Q: The target is a PadR family transcriptional regulator, with this sequence: MSLKHAVLAALLEGEASGYDLAKIFDVSVANFWAATPQQLYRELDKLAEAGLITARVVEQERRPNKRMFSLTEPGMRDLAAYTSTPPRPSAVRDELLVQVQACDEGDTAAVRGFVAQRMEASRAKLARYDRLREWMLAGRDEDAYLAEAERVGPYLTLMRGRFFEEENLRWGERALDVLDRRAAGRGQRGGTTETGPADARSAVTTTATATAEAAAGQPA

The starting minibinder is: SPSEEAERLLAELDELRREGAPPSEILFRLYIVFAAVLETPPDSPEQEEFIERLREIRDEMRR

All structures and binding effects here are computed predictions, with no experimental test behind them.

What does the binder mutation pair I32H+R58V do?

A: I32, on binder helix 2, rests against target D20 and I24. R58, on helix 3, forms a salt bridge with target E134, hydrogen-bonds to the W135 backbone and contacts W135 and A138. The pair is predicted to weaken binding greatly, so the starting design stays. No reliable pose emerges, and either mutation could be responsible.

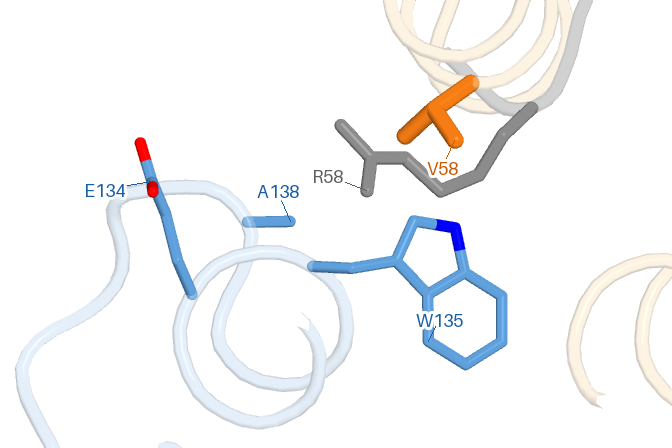
Binder R58V is shown near target E134, W135 and A138, with the old side chain gray, the new one orange and target residues blue. Dashes in these pictures mark polar contacts in a single prediction; the discussion ignores those that don't recur across predictions.

Q: What about R29H+Y31V, both on helix 2?

A: R29 pairs with target D20, while Y31 lies against target I24 and hydrogen-bonds to S28. Predicted binding weakens sharply, and the design is dropped. Its placement is uncertain, but the shorter side chains may fail to reach their polar partners.

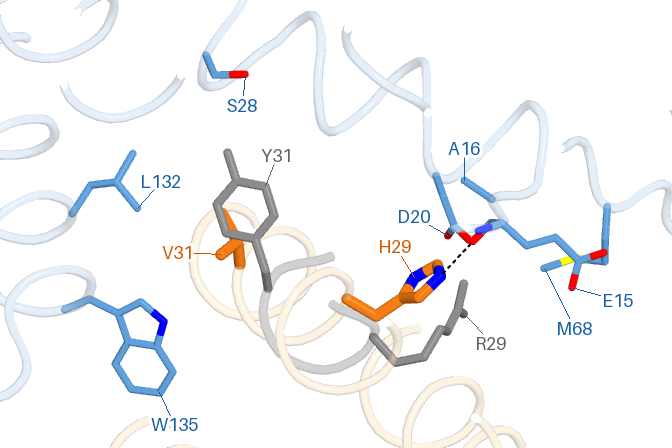
Binder R29H+Y31V appears with target residues including D20, S28 and W135.

Q: How does F28N+A35E fare on the same helix?

A: F28 covers target E13, G14 and I24, and A35 only grazes target K23 and V27. This design is predicted to weaken binding and is set aside. N28 keeps the I24 contact and hydrogen-bonds to the target's E15 backbone, while E35 meets V27 and pairs with target R128. These polar links may not repay the loss of the aromatic ring and of packing against K23.

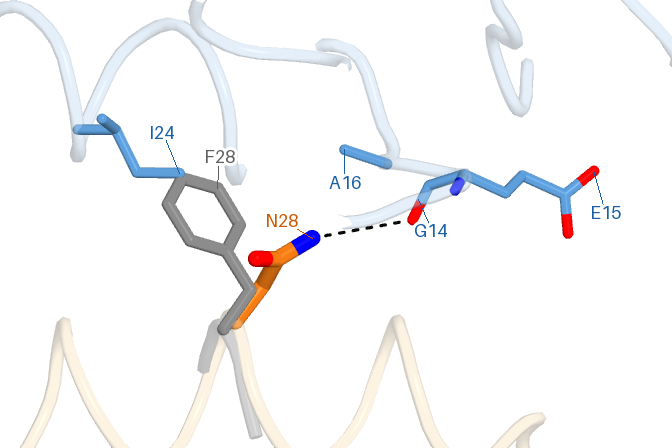
Binder F28N is shown by target G14, E15 and I24, with the old binder laid onto the new pose.

Q: And L30F+E48D?

A: L30, on helix 2, leans on target W135, and E48, on helix 3, forms a salt bridge with target R131. Together the mutations are expected to weaken binding, so neither is kept. With no trustworthy pose, crowding of W135 by the larger ring is only a guess.

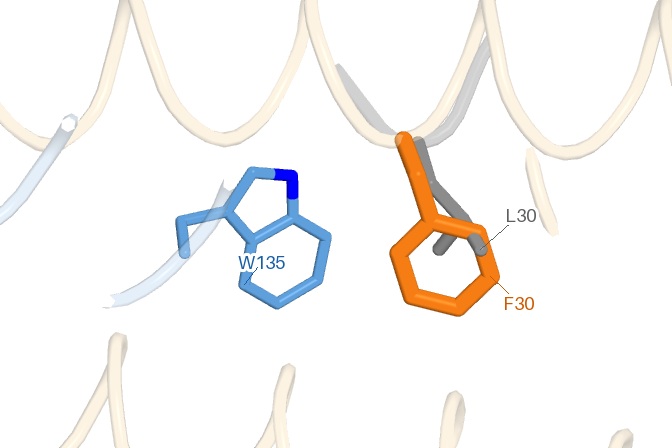
Binder L30F is drawn beside target W135.

Q: What happens with L30V+L38E?

A: L30 touches target W135, while L38, further along helix 2, nestles among target R128, R131 and L132. The prediction is a severe weakening of binding, and the pair is discarded. No dependable complex is found. Position 38 may need hydrophobic contact despite the nearby arginines, though its effect is not isolated.

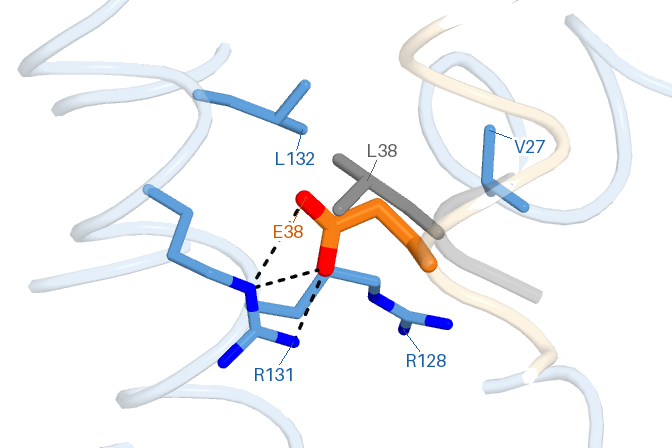
Binder L38E is shown among target V27, R128, R131 and L132.

Q: What does E5K+L30M change?

A: E5, on helix 1, pairs with target R63, and L30 contacts target W135. Modeled binding weakens, so the starting design stands. M30 still meets W135, but K5 loses the salt bridge and sits near the likewise positive target K23. Repulsion may contribute, as may the loss of binder R58's bridge to target E134.

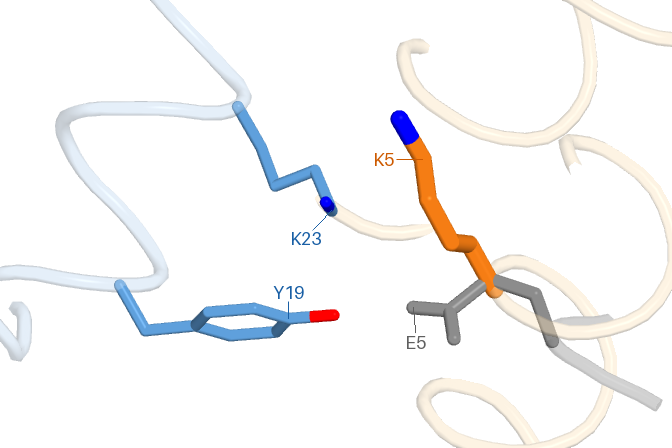
Binder E5K appears near target Y19 and K23, with the old binder superimposed on the new pose.

Q: How about R29H+R58K?

A: These arginines form salt bridges with target D20 and E134, respectively. Replacing both is predicted to weaken binding, and they stay as they are. H29 hardly reaches D20, while K58 keeps the packing and backbone hydrogen bond with target W135 but loses E134 and A138. Arginine's reach probably matters at one or both sites.

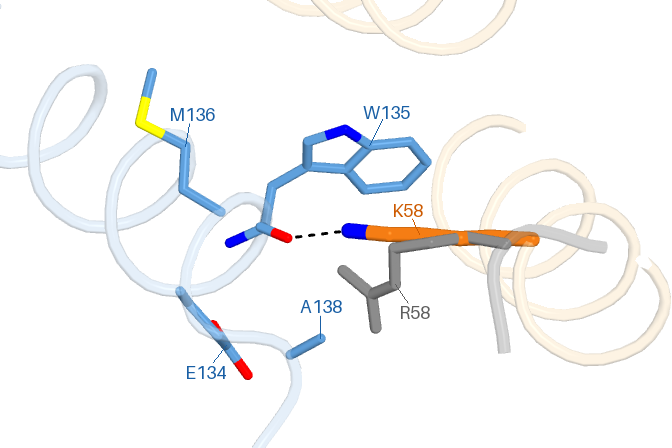
Binder R58K is drawn with target E134, W135, M136 and A138.

Q: What does L30E do alone?

A: It replaces the leucine against target W135 with an acid. Predicted binding is about the same, and the mutation is not adopted. E30 only brushes W135. Elsewhere, binder Y31 gains contact with target L132 and binder A35 with target K23, while other contacts lapse, including the salt bridges of binder E5 and R55. Leucine thus seems dispensable here.

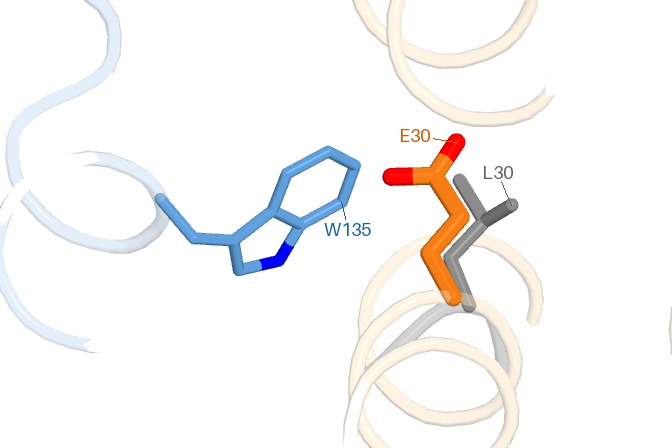
Binder L30E is shown next to target W135.

Q: And I32K?

A: I32 sits against target D20 and I24. Lysine is predicted to weaken binding drastically, so isoleucine stays. The variant cannot be placed with confidence. Since histidine here also belongs to a design with much weaker predicted binding, the site probably suits a compact hydrophobic side chain, even with acidic D20 close by.

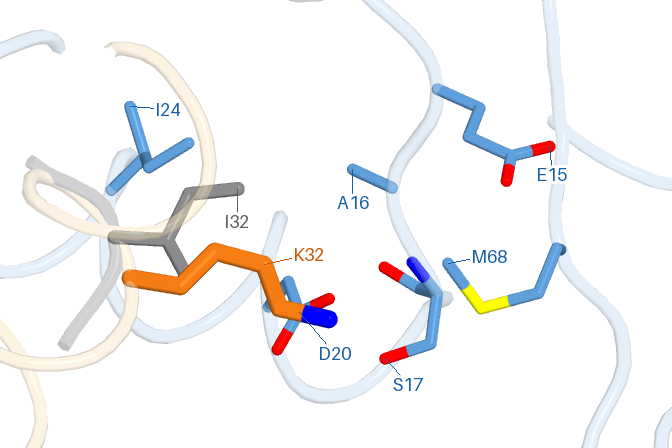
Binder I32K is shown near target D20, I24 and M68, with the variant laid onto the earlier design's pose.

Q: What comes of E39M?

A: E39, on helix 2, touches and pairs with target K23 but also lies near the negative target D26. This mutation is predicted to strengthen binding, giving a new best design so far, on which to build. M39 packs against target D26, V27 and R128. Removing the repulsion and adding a flexible nonpolar side chain likely outweighs the lost salt bridge.

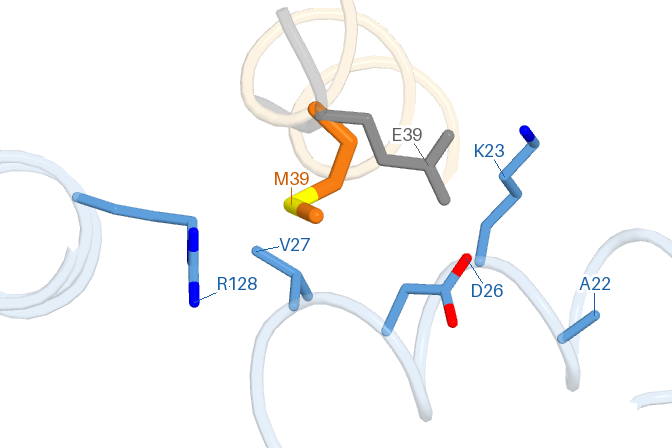
Binder E39M appears with target K23, D26, V27 and R128.

Q: With M39 in place, what does E25Q do?

A: E25, on helix 2, lies near another acid, target E15. Modeled binding is essentially unchanged, so E25 remains. Q25 makes only glancing contact with E15, which suggests that this pair of like charges is too loosely engaged to cost much.

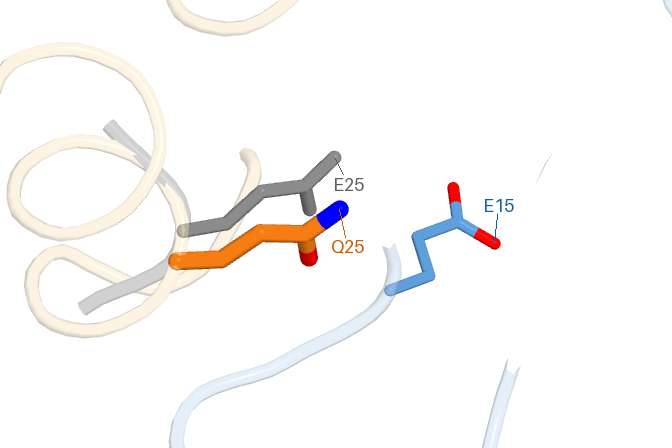
Binder E25Q is drawn beside target E15.

Q: What about R29F?

A: R29 supplies the salt bridge to target D20. Compared with the best design so far, binding is expected to weaken greatly, and the mutation is rejected. F29 scarcely meets D20, and binder A36, L38 and M39 each lose some packing. New salt bridges from binder E5 and E12 to target K23 and K66 apparently cannot compensate. The D20 pairing may help seat helix 2, which also fits both designs containing R29H.

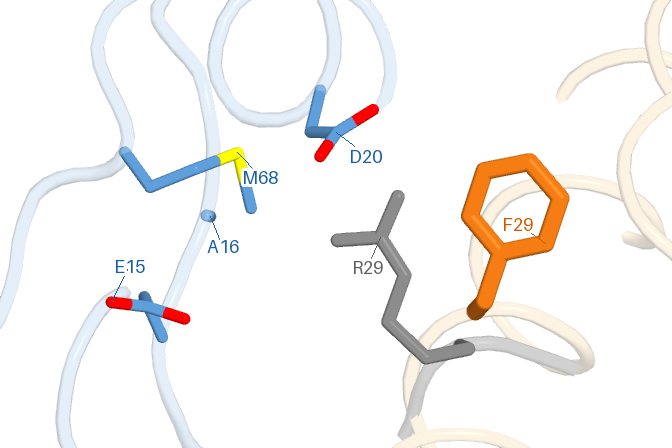
Binder R29F is shown with target E15, A16, D20 and M68.

Q: How does R8Y+E48D turn out?

A: R8, on helix 1, is near the similarly charged target R63, and E48 pairs with target R131. The prediction shows no real change in binding, and neither mutation is carried forward. Y8 rests on R63, and D48 preserves the salt bridge. The shorter acid seems tolerated, hinting that L30F is the liability in L30F+E48D.

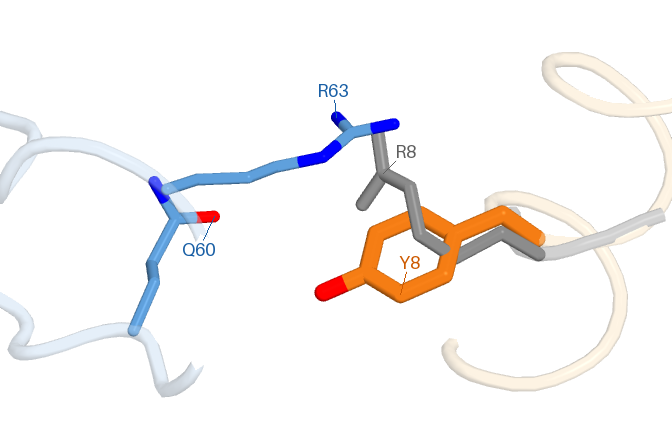
Binder R8Y appears near target Q60 and R63.

Q: What is the effect of L30A+F50Q?

A: L30 lies against target W135, whereas F50, on helix 3, has no lasting contact with the target. The pair is predicted to strengthen binding and joins E39M in the best design so far. A30 still touches W135, and Q50 makes no steady target contact. Binder Y31 now reaches W135, binder E5 meets target Y19, and binder R58 adds a hydrogen bond to the target's E134 backbone, though binder R55 leaves W135. A smaller residue at 30 may let its neighbors settle around the tryptophan, but neither mutation can be credited alone.

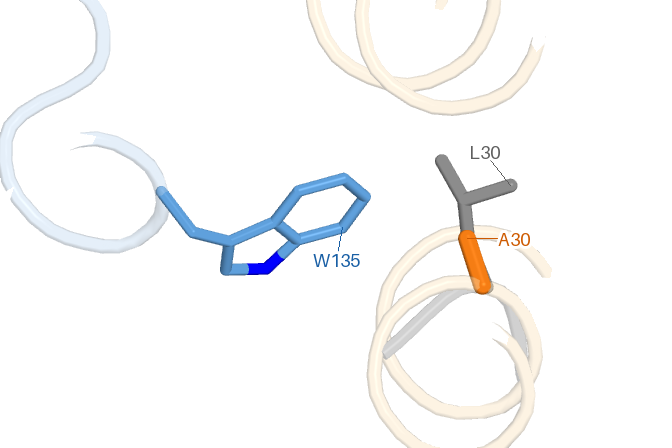
Binder L30A is drawn next to target W135.

Q: From that design, what does R55K do?

A: R55, on helix 3, packs and pairs with target E134, close to target R131. Lysine weakens predicted binding, so arginine is retained. K55 keeps the salt bridge but loses the packing, suggesting that arginine's broad, flat end offers something beyond charge.

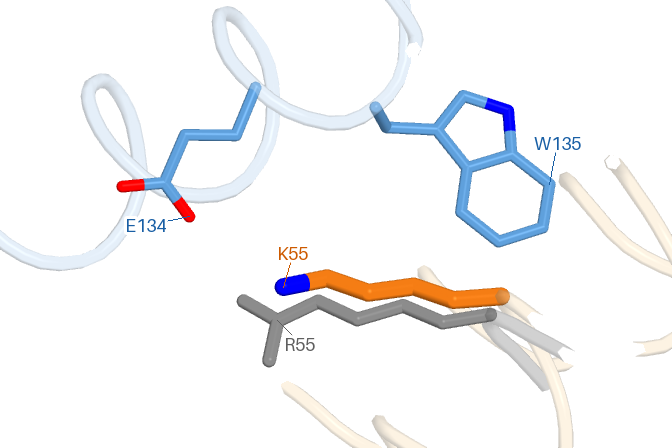
Binder R55K is shown with target E134 and W135.

Q: And R58T?

A: R58 hydrogen-bonds to the backbone of target E134 and W135, pairs with the E134 side chain and lies across W135 and A138. A large weakening of binding is predicted, and the mutation is dropped. T58 keeps only the packing against W135, while binder R55 loses E134 and binder R62 no longer rests on target R140. The long arginine appears to anchor this end of helix 3, consistent with the designs carrying valine or lysine here.

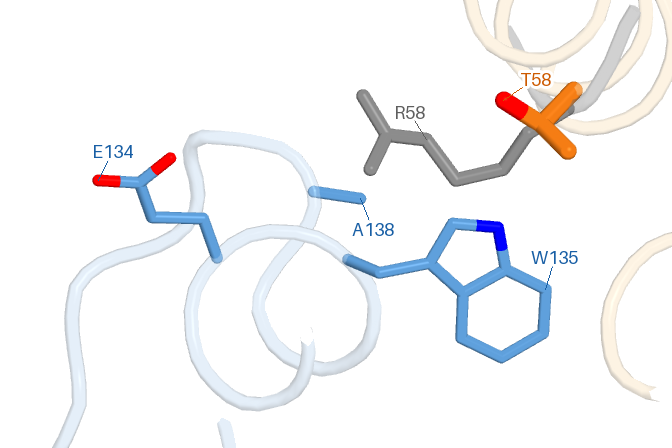
Binder R58T appears beside target E134, W135 and A138.

Q: Which design is best overall?

A: It is L30A+E39M+F50Q, which has a confidently modeled interface and is predicted to strengthen binding greatly over the start. Its sequence is: SPSEEAERLLAELDELRREGAPPSEILFRAYIVFAAVLMTPPDSPEQEEQIERLREIRDEMRR

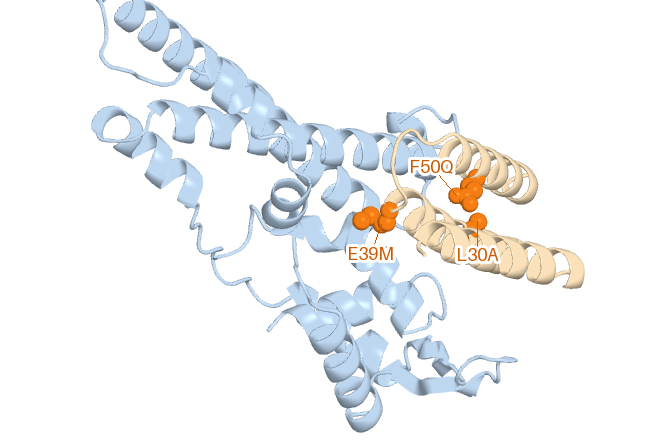
The final complex is shown with the target pale blue, the binder pale orange and the side chains changed by L30A+E39M+F50Q as orange spheres.

Q: What does this target want from a binder?

A: The predictions favor a largely hydrophobic helix 2, with I32 against target I24 and a flexible nonpolar M39 against target D26, V27 and R128. Binder F28, Y31 and L38 extend that surface, though the evidence for them comes from paired mutations. Binder F34 and L54, never varied, contact target W135. A small A30 beside that tryptophan is favored in combination with Q50.

Around this core, the predictions favor arginines: binder R29 for target D20, and binder R55 and R58 for target E134, with R58 also holding the target's backbone. They argue against shortening or neutralizing these arginines, and against putting a charge at binder position 32, and possibly 38, merely because an opposite charge lies nearby.